# Mutating a nanobody against a Hexamita inflata cystatin domain

The surface this nanobody covered, on a cystatin domain from Hexamita inflata, spanned several strands and two loops. An exposed tryptophan and a small hydrophobic loop formed its greasy part, with lysines and other polar side chains around them.

Target sequence: MLLILLSLQTVKRLGGYDDELLKNIDKKIVSLLDSTIKSKYNTEKYEITGVQRQIVAGTNFMFQISFVDQKGENKKAEIVIWQKLNSELKLTKANILE

Starting nanobody (VHH): QVQLQESGGGLVQPGGSLRLSCAASGSISSINIMGWYRQVPGKERELVATIENDGDTDFADSARGRFTISRGNAKNTVYLQMNNLKPEDTAVYYCWSANIYDMGKQTWGQGTQVTVSS

Modelled complex:
Amino acid sequence: MLLILLSLQTVKRLGGYDDELLKNIDKKIVSLLDSTIKSKYNTEKYEITGVQRQIVAGTNFMFQISFVDQKGENKKAEIVIWQKLNSELKLTKANILE
Amino acid sequence: QVQLQESGGGLVQPGGSLRLSCAASGSISSINIMGWYRQVPGKERELVATIENDGDTDFADSARGRFTISRGNAKNTVYLQMNNLKPEDTAVYYCWSANIYDMGKQTWGQGTQVTVSS
């Protein structure tokens, strides 16, 4: 019973998101995140409140962002950056959450 | 639902070539990337190559320069041309498809065996 559960956990991790530490994220990815936030949300001040990693066809990095918009309202965003095996980066999601 | 059917695996000598095929059927408008993974028994599946609907390709380091990936005319078939094969390329090769905007919605084929032996 227990041995089956350990095996299933290993196999099921492909395609799932796991929490990650911001310090472990490639600086090029953080730089793209920074420029994306500043250009799309027109803000110089924001907080990265979380990051998750999904290993699928390369790696997806999902960031949770908190900032105050130009009207003074607190906003949260979810931004996904896909890193391909050749290291090319694609912004695949940039959504404001309510 | 999307279904994937592989073909083209087999036995080949080192330095030889094989061409794998994968045909997608069903709800294929929901996918925009296809590719190949491979798995040696007892190891995790590893990505080999991908091709997006717009033709962009990507390759693992172990495949780059030796393998190419392409689409058929109908765009629901993907080919992996494997050249200069080495014994370490021996694995079960799985066709794979997904949507790059929601990669949790992925589909796998049944796998086809590739054996490279001297």

All structures and binding effects here were computed rather than measured. Numbering is sequential along each chain, not an antibody scheme.

At the start, binder I33 (CDR1), E52 (CDR2), I100 and M103 (both CDR3) surrounded target W82. Binder Y37, L47 and W96 met the target loop at A57, while the acidic CDR2 faced target K84 through K90. Each variant was built on the incumbent, meaning the best design so far.

## Variant 1: I31G/M103F

I31G/M103F on the binder took predicted binding up from the starting design. Position 31, in CDR1, made no lasting target contact as either residue. M103 had rested against target V56, A57 and W82, whereas the phenylalanine met V56, N60 and W82. A flat, rigid ring plausibly suited the tryptophan's neighborhood, although neither mutation was tested alone. Both were carried forward.

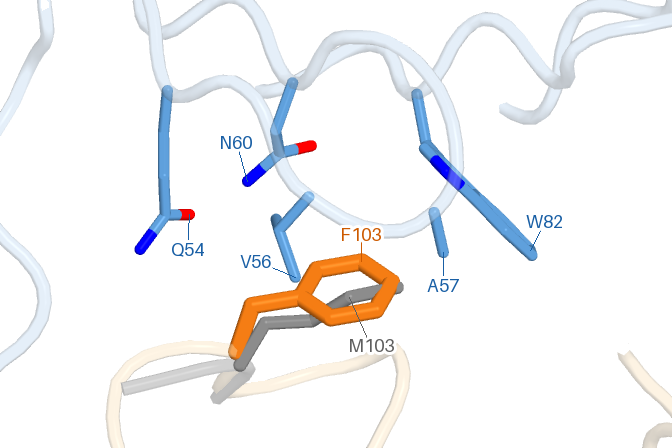
M103F beside target Q54, V56, A57, N60 and W82, with the old side chain gray, the new one orange and target residues blue. In every panel, a dashed line is a polar contact in that particular model; a bond that most other predictions lack is treated as absent in the text.

## Variant 2: E52Y/F59L

E52Y/F59L was flagged for much lower predicted affinity than the incumbent. In CDR2, E52 had lain against target W82 and formed salt bridges with K84 and K90, while F59 only grazed target L85. The variant could not be placed reliably. Losing the charge that paired with those lysines is a likely cause, but F59L may have contributed.

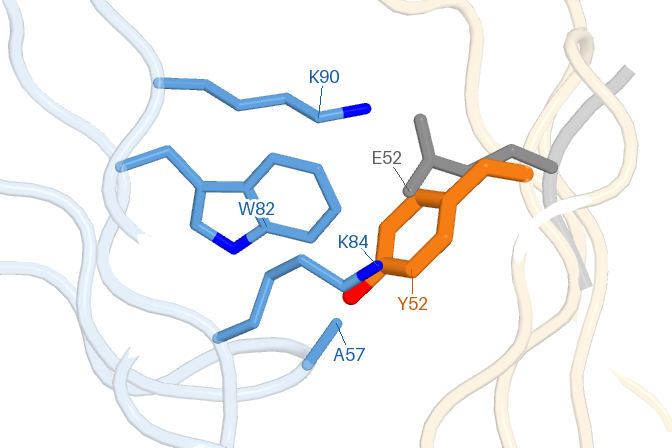
E52Y laid onto the incumbent's pose, near target A57, W82, K84 and K90.

## Variant 3: F103I

F103I seemed to hurt modelled binding badly. The phenylalanine had covered target V56, N60 and W82, and with isoleucine no dependable pose emerged. Hydrophobicity alone was apparently insufficient: a short, branched side chain may lack the reach of phenylalanine or the original methionine.

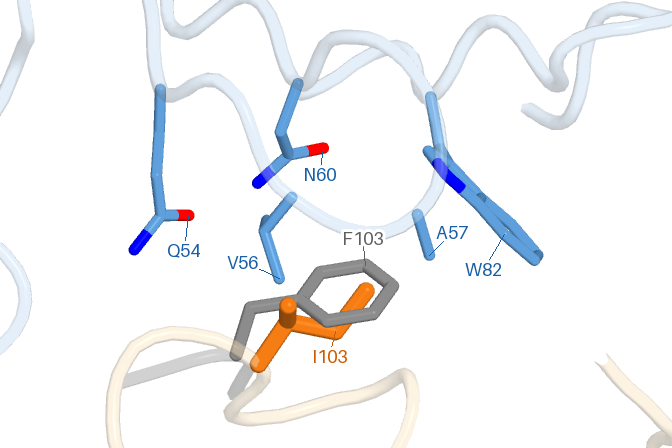
F103I superimposed on the incumbent's pose, by target V56, N60 and W82.

## Variant 4: D58G/F103Y

The D58G/F103Y variant was predicted to be a far weaker binder than the incumbent. D58, in CDR2, had sat against target K84, L85 and N86, hydrogen bonding to the backbone of L85 and N86. Glycine removed that side chain, while tyrosine added a hydroxyl to the ring facing target W82. No trustworthy pose resulted, and this pair alone could not apportion the blame.

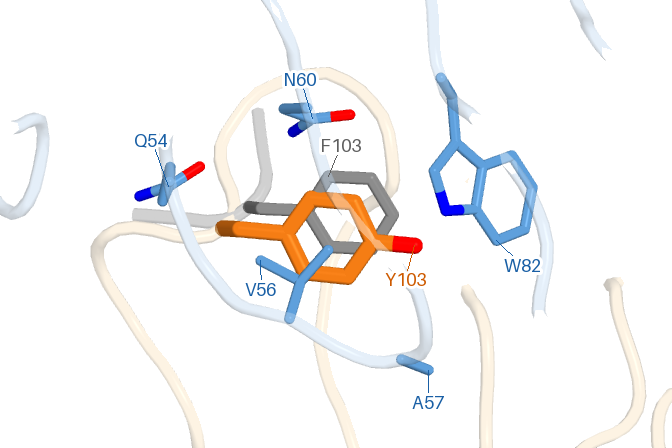
F103Y with target Q54, V56, A57, N60 and W82.

## Variant 5: Q106I

The computed effect of Q106I was greatly reduced target engagement relative to the incumbent. This CDR3 glutamine had only brushed target V56. Isoleucine settled against it, and binder F103 gained a backbone hydrogen bond to target Q54.

Elsewhere, however, binder Y37 lost its hydrogen bond to the target's A57 backbone, binder D56 its salt bridge to target K90, and binder D58 its packing against target K84. The local gain may have come from shifting the whole nanobody at the expense of other contacts.

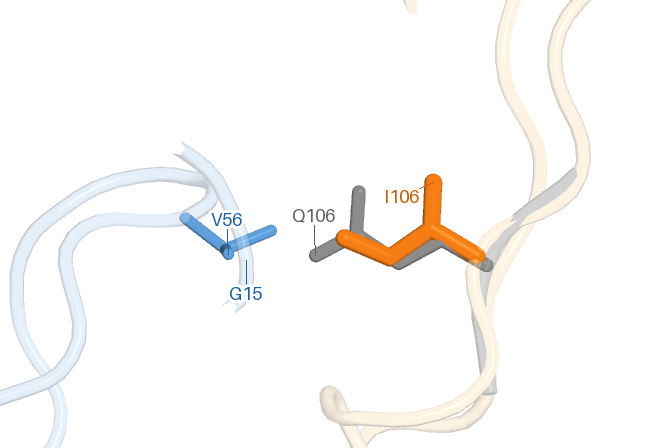
Q106I near target G15 and V56, with the old binder laid onto the new pose.

## Variant 6: Y101F/F103I

Y101F/F103I on the binder sent predicted binding far below the incumbent's. In CDR3, Y101 had leaned on target T92, and F103 on target V56, N60 and W82. The new arrangement was too uncertain to read. Since F103I alone had already caused a large drop, this said little about the hydroxyl of Y101.

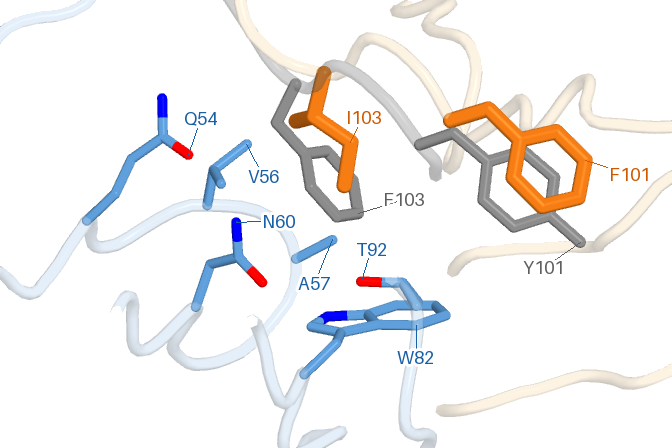
Y101F/F103I laid onto the incumbent's pose, by target V56, N60, W82 and T92.

## Variant 7: E52F/F103L

For E52F/F103L, the affinity prediction came back sharply down. No convincing complex was found. The binder gave up both the carboxylate that paired with target K84 and K90 and the position 103 ring beside target W82. Either loss might explain the result, so leucine itself could not be judged.

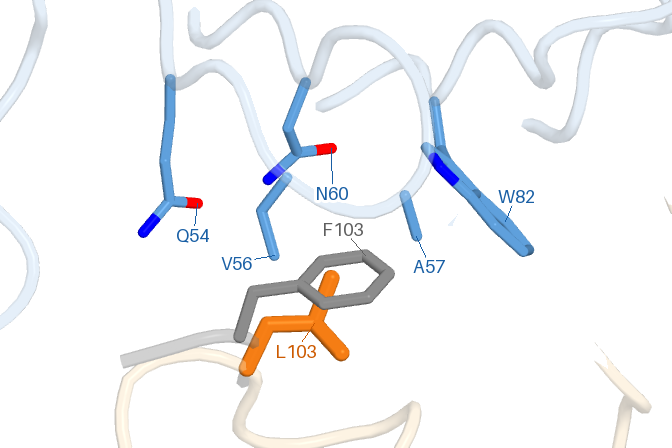
F103L overlaid on the incumbent's pose, near target V56, N60 and W82.

## Variant 8: F103Y

F103Y by itself appeared to hurt predicted binding. Tyrosine kept the ring's contacts with target V56, N60 and W82. However, binder Y37 lost its hydrogen bond to the target's A57 backbone, and binder D56 switched its salt bridge from target K90 to K84. Making room for the hydroxyl may have nudged the interface out of register.

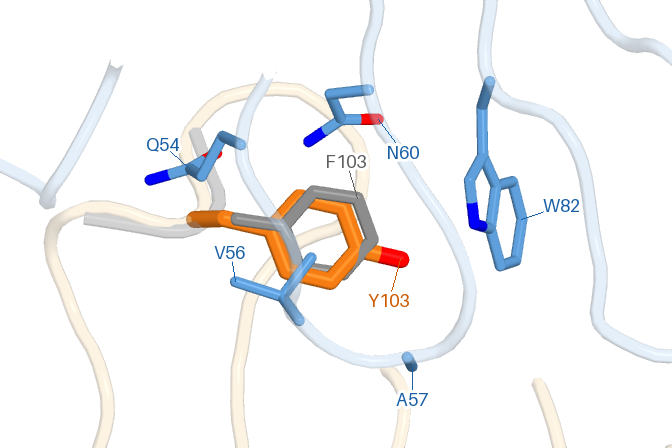
F103Y by target V56, A57, N60 and W82, with the old binder fitted to the new pose.

## Variant 9: D58S

The D58S variant was modelled as a weaker binder than the incumbent. Serine only skimmed target K84, L85 and N86, without the aspartate's hydrogen bonds to that backbone. Binder D56 again traded target K90 for K84. Serine was probably too short to replace a carboxylate, which is well suited to accepting bonds from backbone amides.

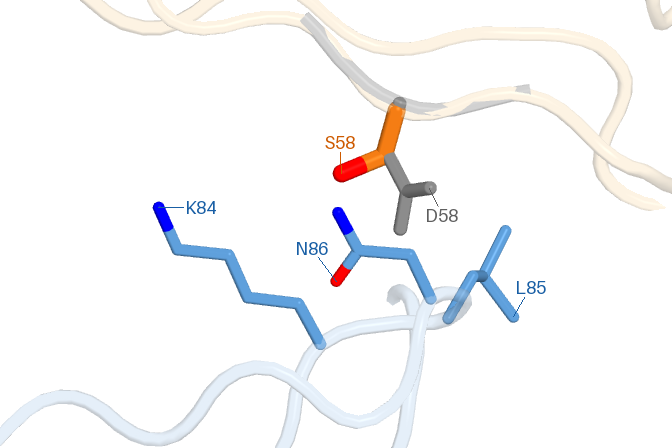
D58S near target K84, L85 and N86, with the old binder laid onto the new pose.

## Variant 10: D56E/F59S

D56E/F59S reduced expected target engagement relative to the incumbent. The longer acid at CDR2 position 56 paired with target K84 instead of K90 and stayed close to the like charge of E88. Binder residue 59 still hardly reached target L85. Binder I100 gained contact with target K90, while binder D58 stopped packing against target K84. The changed pairing may have been less favorable, though F59S was not separated out.

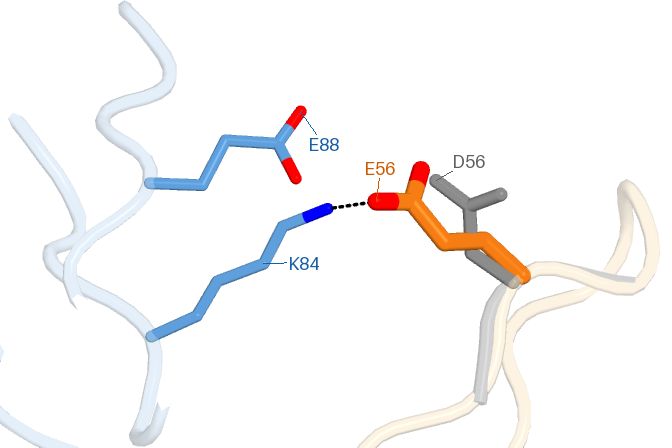
D56E beside target K84 and E88, with the old binder aligned to the new pose.

## Variant 11: W96I

W96I on the binder brought predicted binding down steeply. The tryptophan, at the base of CDR3, had pressed against target A57, and the isoleucine variant had no reliable placement. Because alanine protrudes so little, the binder may need a broad side chain to fill the space beside it.

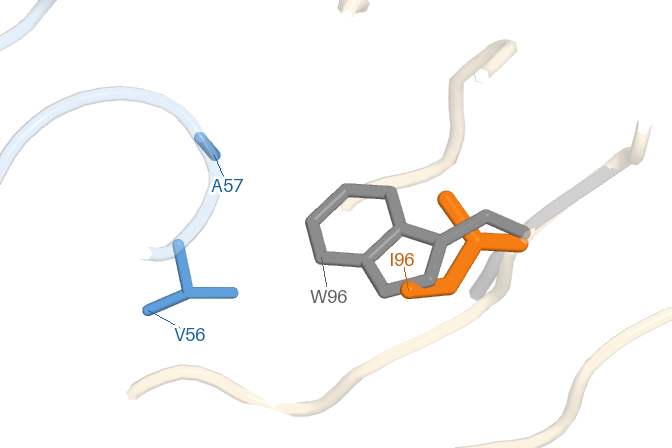
W96I laid onto the incumbent's pose, next to target V56 and A57.

## Variant 12: G104D

G104D registered higher predicted affinity than the incumbent. This CDR3 glycine had scarcely touched target Q54, whereas aspartate formed a hydrogen bond to it. A carboxylate is a natural partner for a glutamine amide, and it probably helped because it added a bond while the existing contacts survived. The mutation joined I31G/M103F in the incumbent.

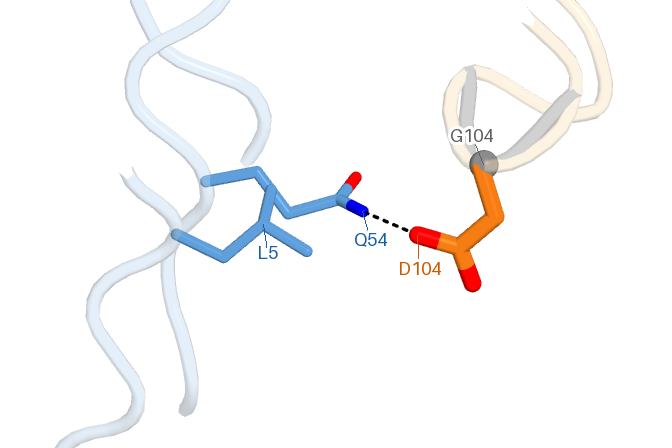
G104D with target L5 and Q54.

## Variant 13: I100L

I100L looked very damaging to computed binding. Both isoleucine and leucine lay against target W82, so the contacts did not explain the drop. One possibility is that branching at the beta carbon helped hold CDR3 in shape.

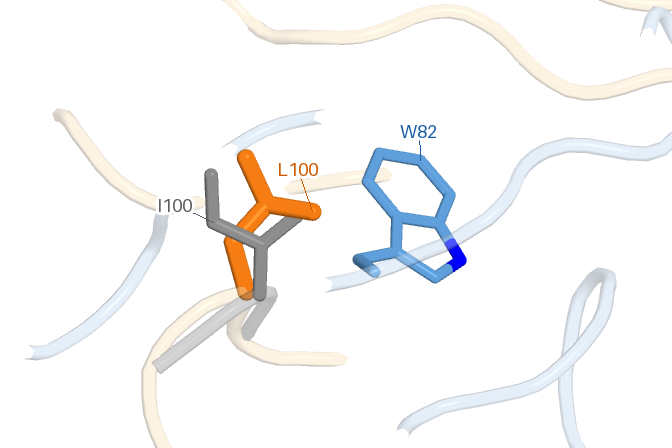
I100L against target W82, with the old binder laid onto the new pose.

## Variant 14: I100V

The I100V variant was predicted to bind about as well as the incumbent. Valine kept the contact with target W82. It shares isoleucine's beta branch, which leucine lacks, suggesting that shape mattered more than size here. The incumbent retained I100.

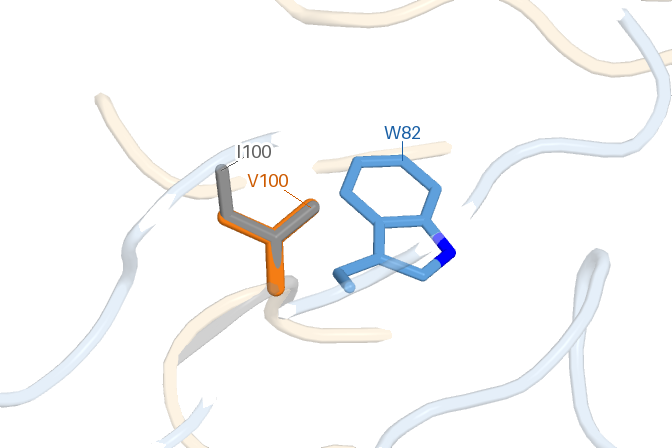
I100V against target W82, with the old binder fitted to the new pose.

## Variant 15: F103Y in the G104D background

The effect of F103Y on modelled engagement was a large reduction relative to the incumbent. With D104 present, binder F103 had touched target V56, A57, N60 and W82. Tyrosine held only V56 and N60. As before, the hydroxyl seemed hard to accommodate, this time perhaps drawing the ring away from the tryptophan.

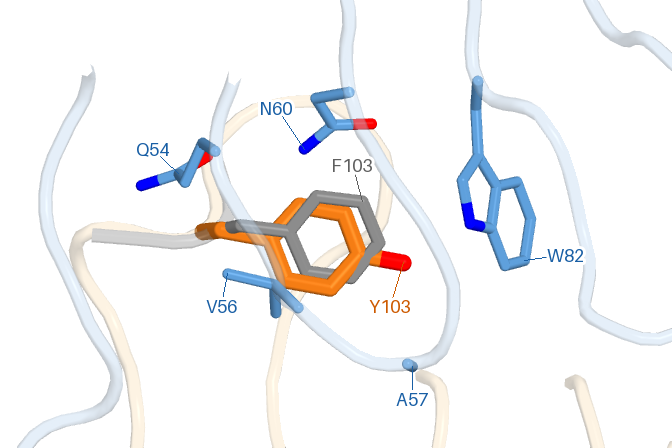
F103Y among target Q54, V56, A57, N60 and W82, with the old binder laid onto the new pose.

## Variant 16: D56F/F103D

D56F/F103D on the binder left predicted binding far below the incumbent's, with no credible pose. Phenylalanine at 56 removed the acid that paired with target K90, and aspartate at 103 put a charge where a ring had covered target V56, A57, N60 and W82. Both looked chemically mismatched, but their separate costs were unknown.

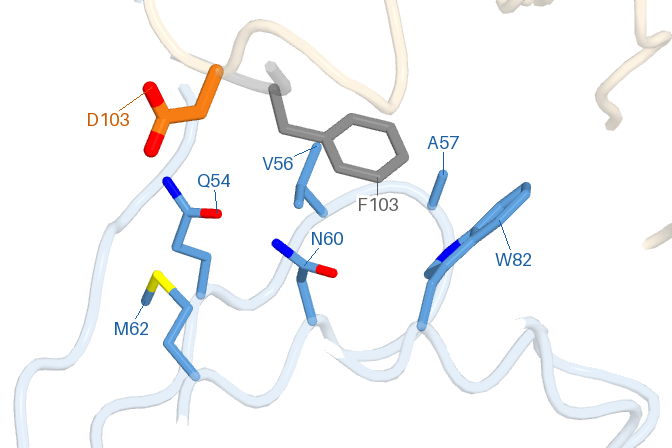
F103D laid onto the incumbent's pose, near target V56, A57, N60, M62 and W82.

## The resulting design and what the target wants

The best design was I31G/M103F/G104D. It was predicted to bind far better than the start, with moderate confidence in the modelled interface.

Final sequence: QVQLQESGGGLVQPGGSLRLSCAASGSISSGNIMGWYRQVPGKERELVATIENDGDTDFADSARGRFTISRGNAKNTVYLQMNNLKPEDTAVYYCWSANIYDFDKQTWGQGTQVTVSS

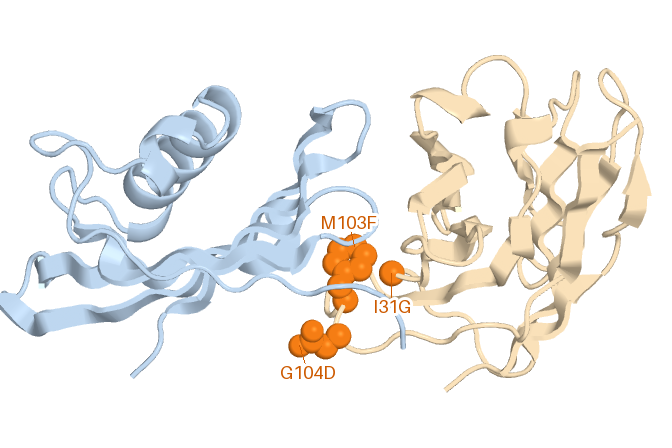
The final complex, with the target pale blue, the binder pale orange and the I31G/M103F/G104D changes as orange spheres.

The predictions favor hydrophobic cover over target V56, A57 and W82. On the binder, that means phenylalanine at 103, tryptophan at 96 and beta-branched isoleucine or valine at 100. Binder I33, Y37 and L47 also contacted this patch but were never varied.

Around it, the predictions favor acids on the binder: D58 for the target backbone at L85 and N86, and D104 for target Q54. They probably also favor E52 and D56 for the target lysines, although those positions changed only in double mutants.

They argue against isoleucine or tyrosine at binder position 103, leucine at 100, isoleucine at 96 or 106, and shortening D58. A new contact is worth checking against the rest of the interface, since every variant modelled as losing the bond from binder Y37 to target A57, or from binder D56 to target K90, was predicted to bind more weakly.